# Substitutions at the interface of a minibinder and a Deinococcus aminopeptidase

The target was an aminopeptidase from Deinococcus.

Target sequence: MSKVLASTQLPDGTTLSFDAGFDPPLNIHFLDVYREGQEDPVFESLFHHPGGRFAYSIADLTADVTRLAGRPLPELTAAIIALGPVPNEVRDLGRL

Starting binder sequence: MNDEVLERVARRLRELKDNPPYSPEKARLIQLIAEEALYDEETREAILNGDNEGIRKIAKRIADNRDMYIFAKLILMRAAEIAKEARAAQ

Predicted complex (target, then binder):
């Protein structure tokens, strides 16, 4: 289980935080998105992906990030792809 | 609910995160943690019934912070695969 952390500021001034990655044993990508100041995620791919939690691809993840952030975050998706076989890595990209 | 089972699951998951070599031993430890979670009756019922709210609630009880929450969910998804495989073998 490896993940990448990032955040971005929306036009209305709020911050979204992204907790995303890939799990080799399950062979799935995952995405949790948090709005600043809220305890619970506003999006959880494991529960909210309409194609089912085990079918969540990098393309699906990229689309959800773009929709939620209002723009693509290519640094985030590139970092997730680059996780590769490196075990238990947490990379914090900071604010994008 | 069996608080002892979920407490052991939470402890082992923290140990895995805190000192985590990616290896065949880690893959085995993830499997064992997921198998142990199925001994909790509430957890097993939520998984077998596809109860996403129940699964989310259990993941929050296993995790003590945001960083652990996604890993707790992944352990429960692993438990779901184990339960699915066991049912298919019957």
């Amino acid at each position: 289980m490896s993940k990448v952390l990032a955040s971005t500021q929306l036009p209305d001034g709020t911050t979204l935080s992204f907790d995303a990655g890939f799990d080799p044993p399950l062979n799935i990508h995952f995405l949790d998105v948090y709005r600043e100041g809220q305890e619970d995620p506003v999006f959880e791919s494991l529960f909210h992906h309409p194609g089912g939690r085990f079918a969540y691809s990098i393309a699906d993840l990229t689309a959800d990030v773009t929709r939620l952030a209002g723009r693509p975050l290519p640094e985030l998706t590139a970092a997730i792809i680059a996780l590769g076989p490196v075990p238990n890595e947490v990379r914090d990209l900071g604010r994008l | 609910m069996n608080d002892e089972v979920l407490e052991r699951v939470a402890r082992r998951l923290r140990e895995l995160k805190d000192n985590p070599p990616y290896s065949p031993e880690k893959a085995r430890l993830i499997q064992l943690i997921a198998e142990e979670a199925l001994y909790d009756e509430e957890t097993r019922e939520a998984i077998l019934n596809g109860d996403n709210e129940g699964i989310r609630k259990i993941a929050k009880r296993i995790a003590d912070n945001r960083d652990m929450y996604i890993f707790a969910k992944l352990i429960l998804m692993r438990a779901a695969e184990i339960a699915k495989e066991a049912r298919a073998a019957q």

All structures and outcomes described here were predicted by computation, and none was measured in an experiment.

## Helix 5 and the target's L46–F54 surface

The first variant combined K73Y and M77D in helix 5 of the binder. K73 had formed salt bridges with target D32 and E44 and lain against L46 and F47, while M77 had touched target L46, R53 and F54. The pair was predicted to disfavor binding, and the starting design remained the incumbent. In a shifted pose, Y73 rested on target L46 and R53, and D77 paired with R53. The new salt bridge may not have repaid the two that were lost.

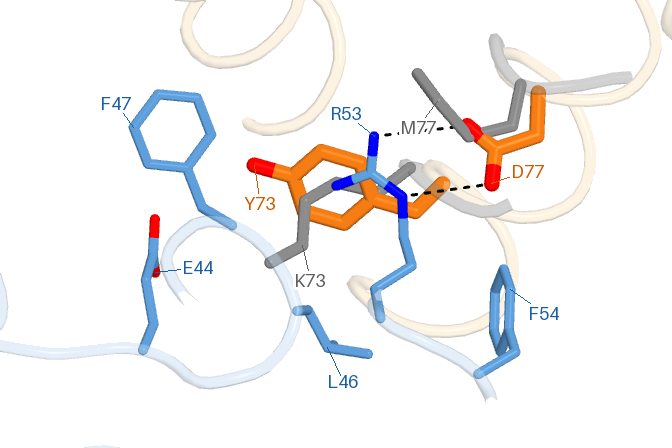
K73Y and M77D near target E44, F47 and R53, with the old binder laid onto the new pose, old side chains gray, new ones orange and target residues blue. Each close-up shows one of several predicted models, with close polar atoms joined by dashes; the discussion ignores those that don't recur across predictions.

K73S and M77G replaced the same salt-bridging lysine and nonpolar methionine. Against the incumbent, the predicted advantage went to the variant, and both substitutions were carried forward. S73 touched target F47, and G77 only grazed R53 and F54. The binder repositioned, bringing its L16, P20 and P21 onto target L26, P25 and P87, respectively. Removing bulk plausibly allowed a fit that outweighed the missing salt bridges.

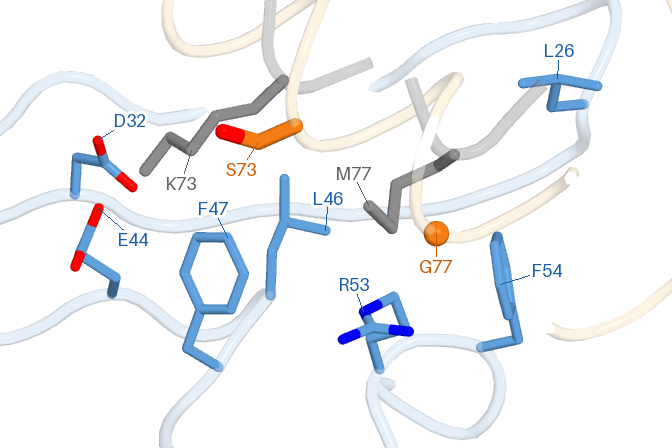
K73S and M77G with target D32, E44, F47, R53 and F54.

Y69M and G77I came next. Binder Y69 had hydrogen-bonded to target E44, whereas G77 had scarcely reached the target. Predicted affinity worsened, and the incumbent stood. I77 lay against target L46, R53 and F54, but M69 found no lasting partner, and binder K60 lost its salt bridge to target D40. Either the lost polar contacts or the renewed bulk at position 77 could have been responsible.

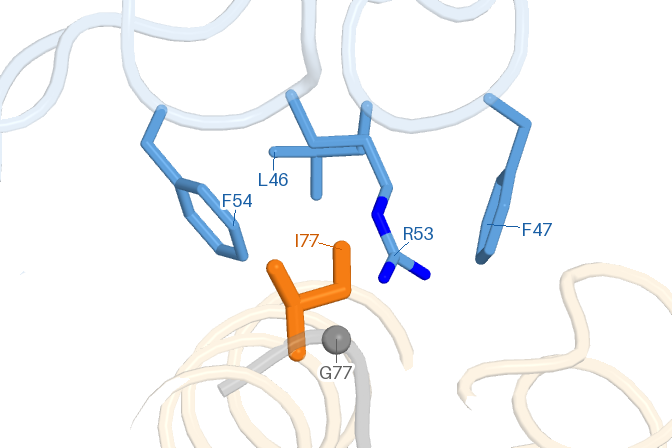
G77I with target L46, F47, R53 and F54.

## The loop after helix 1 and the contacts of helices 4 and 5

Y22R and Y69G exchanged two binder tyrosines. Y22 had hydrogen-bonded to target D23 and rested on P25, and Y69 had bonded to target E44. With these substitutions, the binder was predicted to hold the target far less firmly, and the variant was set aside. No reliable pose emerged, so contacts could not explain the result, although losing two rings that both packed and donated hydrogen bonds was a plausible cause.

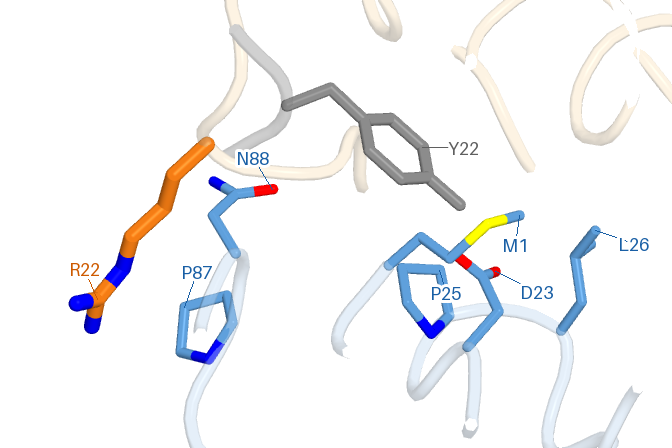
Y22R with target D23, P25, L26 and P87.

D67P and L74Y both fell in helix 5. D67 had formed a salt bridge with target K3, and L74 had sat among target D23, L26, I28, L46 and F54. In silico, the pair lowered affinity sharply and was not kept. The pose moved, leaving P67 on target M1 and Y74 on only L26 and F54, and binder L16, P20 and P21 lost their recently acquired contacts. Proline may have strained the helix, or tyrosine may have been too large for the leucine's site.

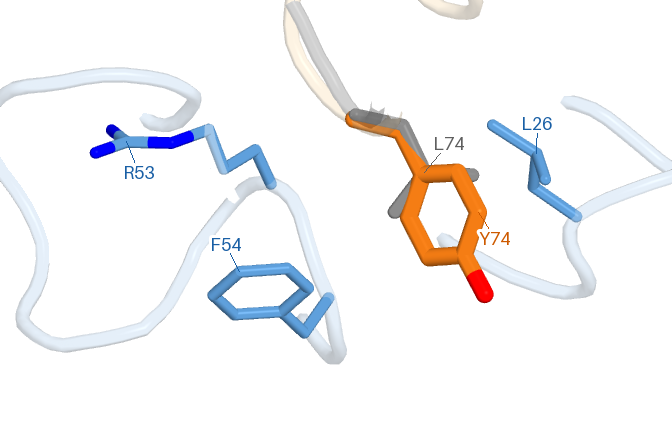
L74Y with target L26, R53 and F54, the old binder laid onto the new pose.

Y22K and I55M changed the tyrosine that met target D23 and P25 and a helix 4 isoleucine that leaned on target F47. Together they were predicted to disfavor binding strongly, leaving the incumbent in place. The complex could not be modelled with confidence. As with arginine, a flexible cation seemed a poor replacement for the ring at position 22, though neither had been tried alone.

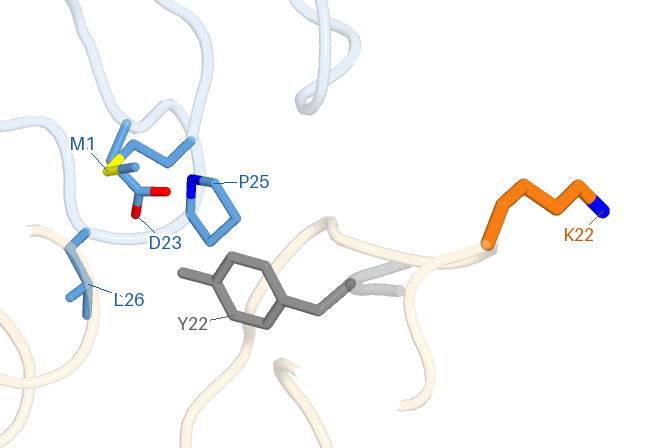
Y22K with target M1, D23, P25 and L26, the variant laid onto the earlier design's pose.

## The target's N-terminus, P25 and neighboring surfaces

P21D and K26E altered a loop proline that had touched target P87 and a helix 2 lysine that had touched target M1. The computed comparison favored the variant, which became the incumbent. D21 contacted target P25 and P87, and E26 hydrogen-bonded to target N88 and the backbone of M1. Binder N19 replaced P20 against target P25. The new hydrogen bonds may have outweighed the repulsion between E26 and the nearby target D23.

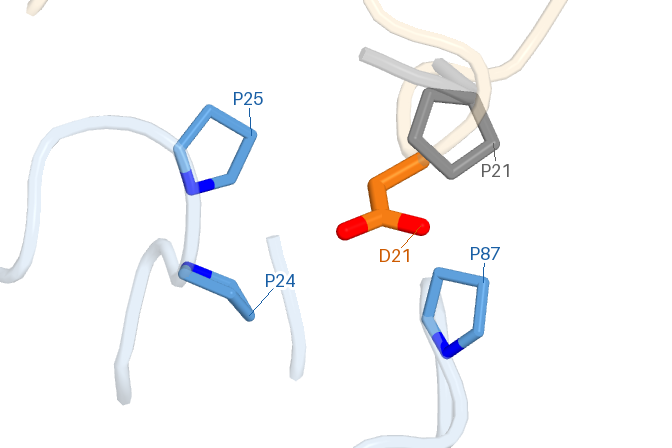
P21D with target P24, P25 and P87.

Y22W and Y69H put other aromatic rings in place of the tyrosines bonded to target D23 and E44. Modelled affinity declined, and neither was retained. W22 lay across target D23, P25 and L26 without the hydrogen bond, while H69 only brushed target E44 and F47. Aromatic character alone therefore seemed insufficient, and the reach of the tyrosine hydroxyl probably mattered at one or both sites.

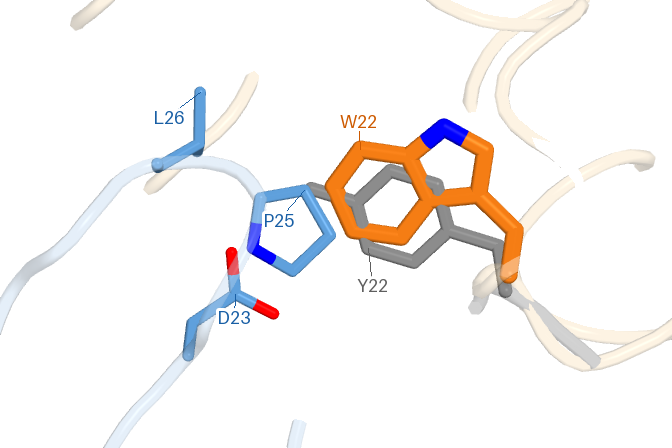
Y22W with target D23, P25 and L26.

E26S and I55Q replaced the glutamate bonded to target M1 and N88 and the isoleucine beside target F47. The resulting binder was expected to hold the target less firmly and was dropped. S26 made no stable contact, presumably being too short, and Q55 traded the F47 contact for a hydrogen bond to target R53. Relieving the repulsion near target D23 apparently did not compensate.

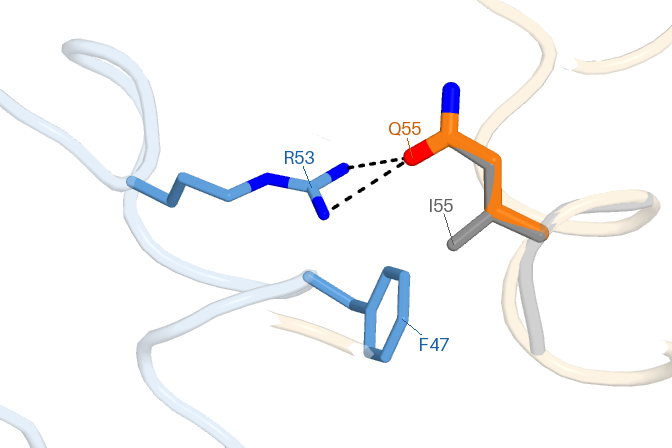
I55Q with target F47 and R53.

D21N and R66W followed. Binder D21 had touched target P25 and P87, and R66 had lain against target Y34. In silico, affinity was essentially unaltered, so the incumbent stayed. N21 added a contact with target P24 and a hydrogen bond to the P85 backbone, and W66 reached target P41 as well as Y34. The added contacts brought no evident benefit, suggesting that these positions tolerated some variation.

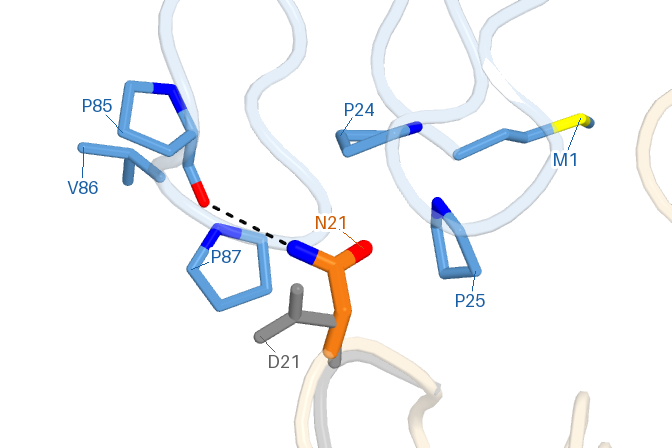
D21N with target P24, P25, P85 and P87.

## Helix 5 across the target's strands, and the flanking contacts

D21G and L74K removed the aspartate beside target P25 and P87 and the leucine in the largely nonpolar site around target L26, I28, L46 and F54. The pair was predicted to disfavor binding and was not adopted. G21 made only glancing contacts. K74 formed a salt bridge with target D23 and touched L26 and F30, but left I28, L46 and F54. Placing a charge there probably carried a cost, and glycine may also have loosened the loop.

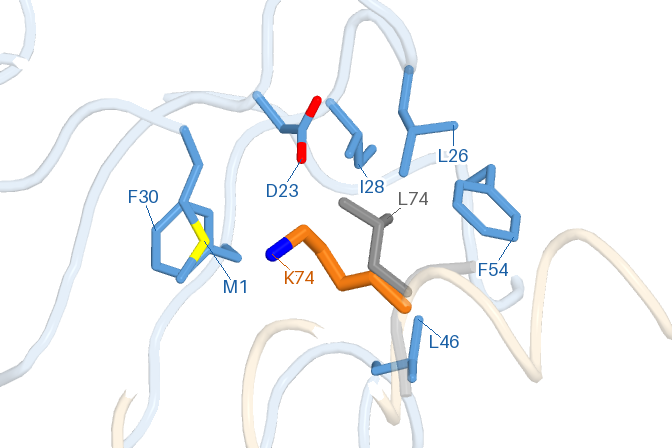
L74K with target D23, L26, I28, F30, L46 and F54.

F71R and S73R introduced arginines where the binder had touched target M1 and F47, respectively. In predicted binding, the variant had the advantage over the incumbent and succeeded it. R71 kept the M1 contact and hydrogen-bonded to target N88. R73 kept F47 and recovered the salt bridges to target D32 and E44 once made by lysine. A long cation likely suited this acidic pair, now with glycine at position 77, although the two substitutions were not separated here.

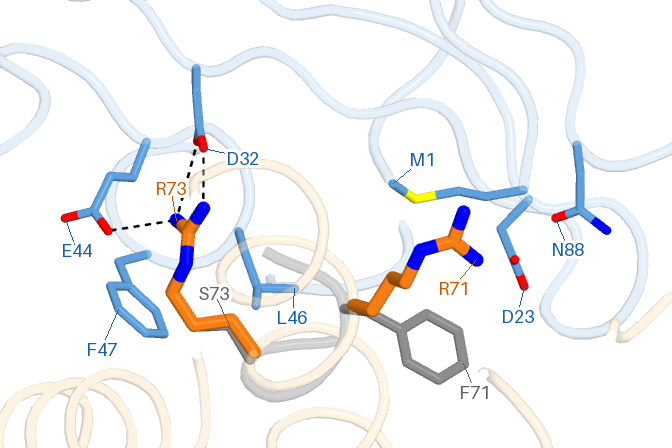
S73R and F71R with target M1, D32, E44, F47 and N88.

Y22K was then paired with A80L. Binder Y22 had still engaged target D23 and P25, while A80 had hardly reached target R53. Computed affinity worsened greatly, and the incumbent was retained. L80 settled against R53, but K22 merely skimmed target P25 and P87, and binder E26 lost its bond to target N88. Every variant with a cation at position 22 had fared very poorly, whatever the accompanying substitution, which implicated that position.

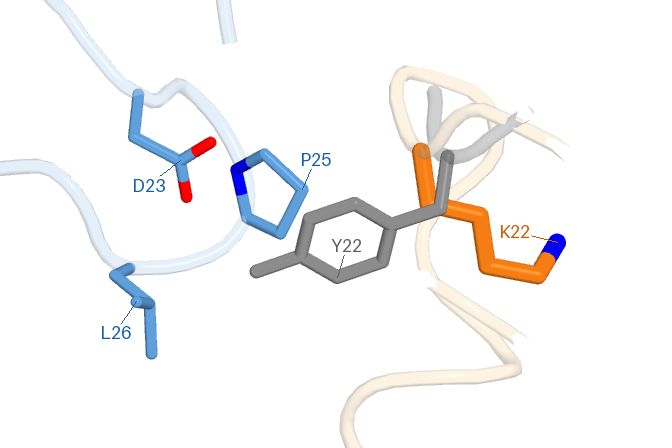
Y22K with target D23, P25 and L26.

E26L and I55T again changed the binder residues that met target M1 and N88 and target F47, respectively. With them, the binder was predicted to hold the target much less firmly, and both were discarded. L26 of the binder touched target P25 without the glutamate's hydrogen bonds, and T55 had no persistent contact. Binder N19 and D21 also left P25, and Y22 lost its bond to target D23, so the disturbance appeared to spread through the loop.

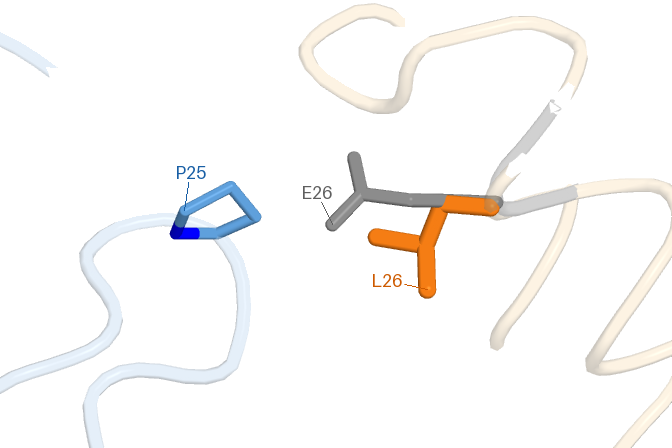
E26L with target P25, the old binder laid onto the new pose.

R71F and R78K restored the earlier phenylalanine and exchanged one cation for another. R71 had contacted target M1 and N88, and R78 had rested on target L26 and F54. In silico, affinity stayed about the same, and the incumbent kept its place. F71 retained M1 without the N88 bond, and K78 retained both partners. This suggested that S73R had contributed more than F71R to the earlier gain, provided R78K masked no loss.

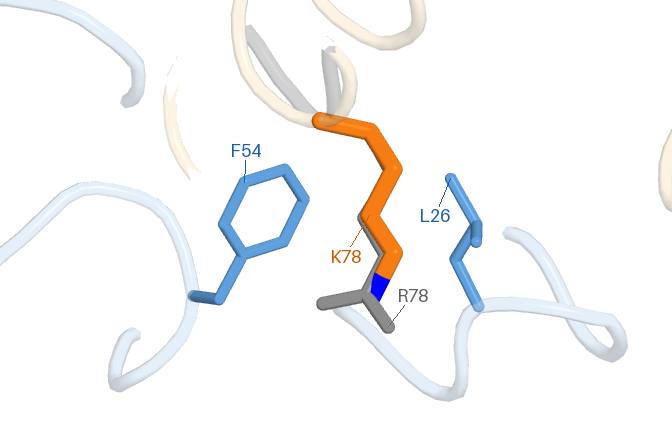
R78K with target L26 and F54.

## Helix 4 and the target's F47 and R53

N52L and A80E replaced an asparagine that had touched target F47 and hydrogen-bonded to R53, and an alanine at the fringe of that same arginine. The substitutions were predicted to disfavor binding and were not carried forward. L52 kept F47 but could not supply the hydrogen bond, and E80 found no steady partner despite its complementary charge. Binder G50 also lost its backbone bond to target R53, so weaker anchoring of that arginine was a likely cause.

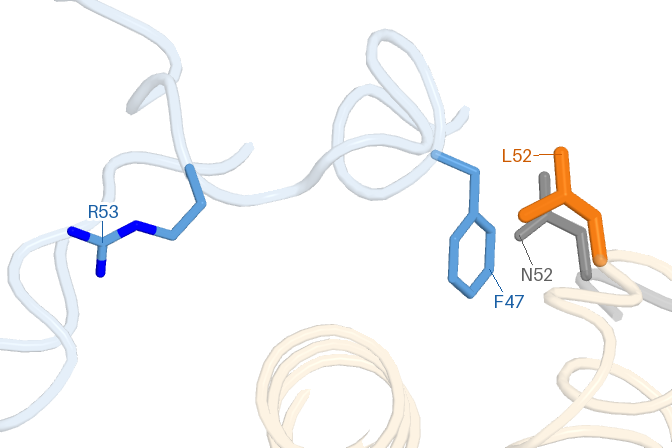
N52L with target F47 and R53.

N52E and K60R changed the same asparagine and the lysine that had paired with target D40. The predicted advantage lay with the incumbent. R60 preserved the salt bridge, whereas E52 touched target F47 without bonding to R53, and binder Y69 lost its hydrogen bond to target E44. Both replacements of N52 had given up the R53 bond, suggesting that geometry mattered more than charge there, though neither was isolated.

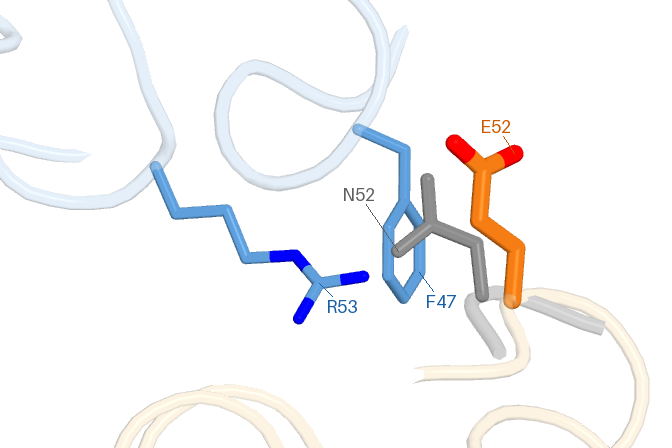
N52E with target F47 and R53.

## The interface as a whole

The best design was the incumbent established by F71R and S73R. It differed from the start by P21D, K26E, F71R, K73R and M77G, and was predicted to bind far better, with a confidently modelled interface.

Final binder sequence: MNDEVLERVARRLRELKDNPDYSPEEARLIQLIAEEALYDEETREAILNGDNEGIRKIAKRIADNRDMYIRARLILGRAAEIAKEARAAQ

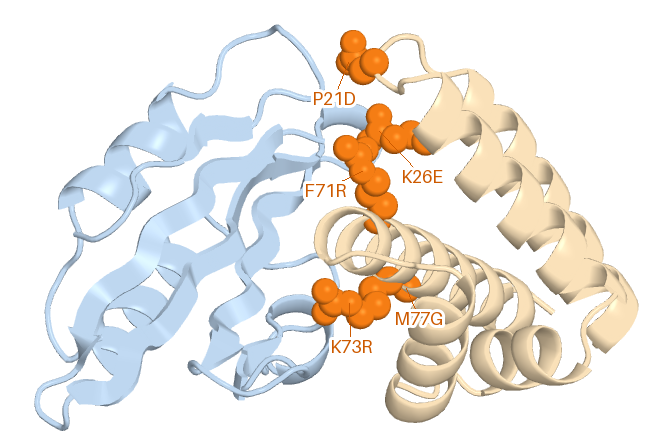
The whole final complex, with the target pale blue, the binder pale orange and side chains that differ from the start as orange spheres.

In the binder's loop and helix 2, the predictions favored tyrosine at 22, against target D23 and P25, and glutamate at 26, long enough to hydrogen-bond to target M1 and N88. In helix 4, they favored asparagine at 52 for target R53 and nonpolar isoleucine at 55 for target F47. In helix 5, they favored tyrosine at 69 for target E44, arginine at 73 for target D32 and E44, leucine at 74, finally resting on target F30, and glycine at 77. Salt bridges from binder R56, K60, D67 and E81 to target E44, D40, K3 and R53, respectively, supported this arrangement, while binder positions 21, 66, 71 and 78 accepted some change.

Because substitutions came in pairs, these preferences remained inferences. The predictions weighed most heavily against variants with a cation at 22, with leucine at 26 alongside threonine at 55, or with proline at 67 alongside tyrosine at 74. They also disfavored variants that placed a charge at 74 or gave up the hydrogen bonds at 22, 26, 52 or 69, even when new contacts formed elsewhere.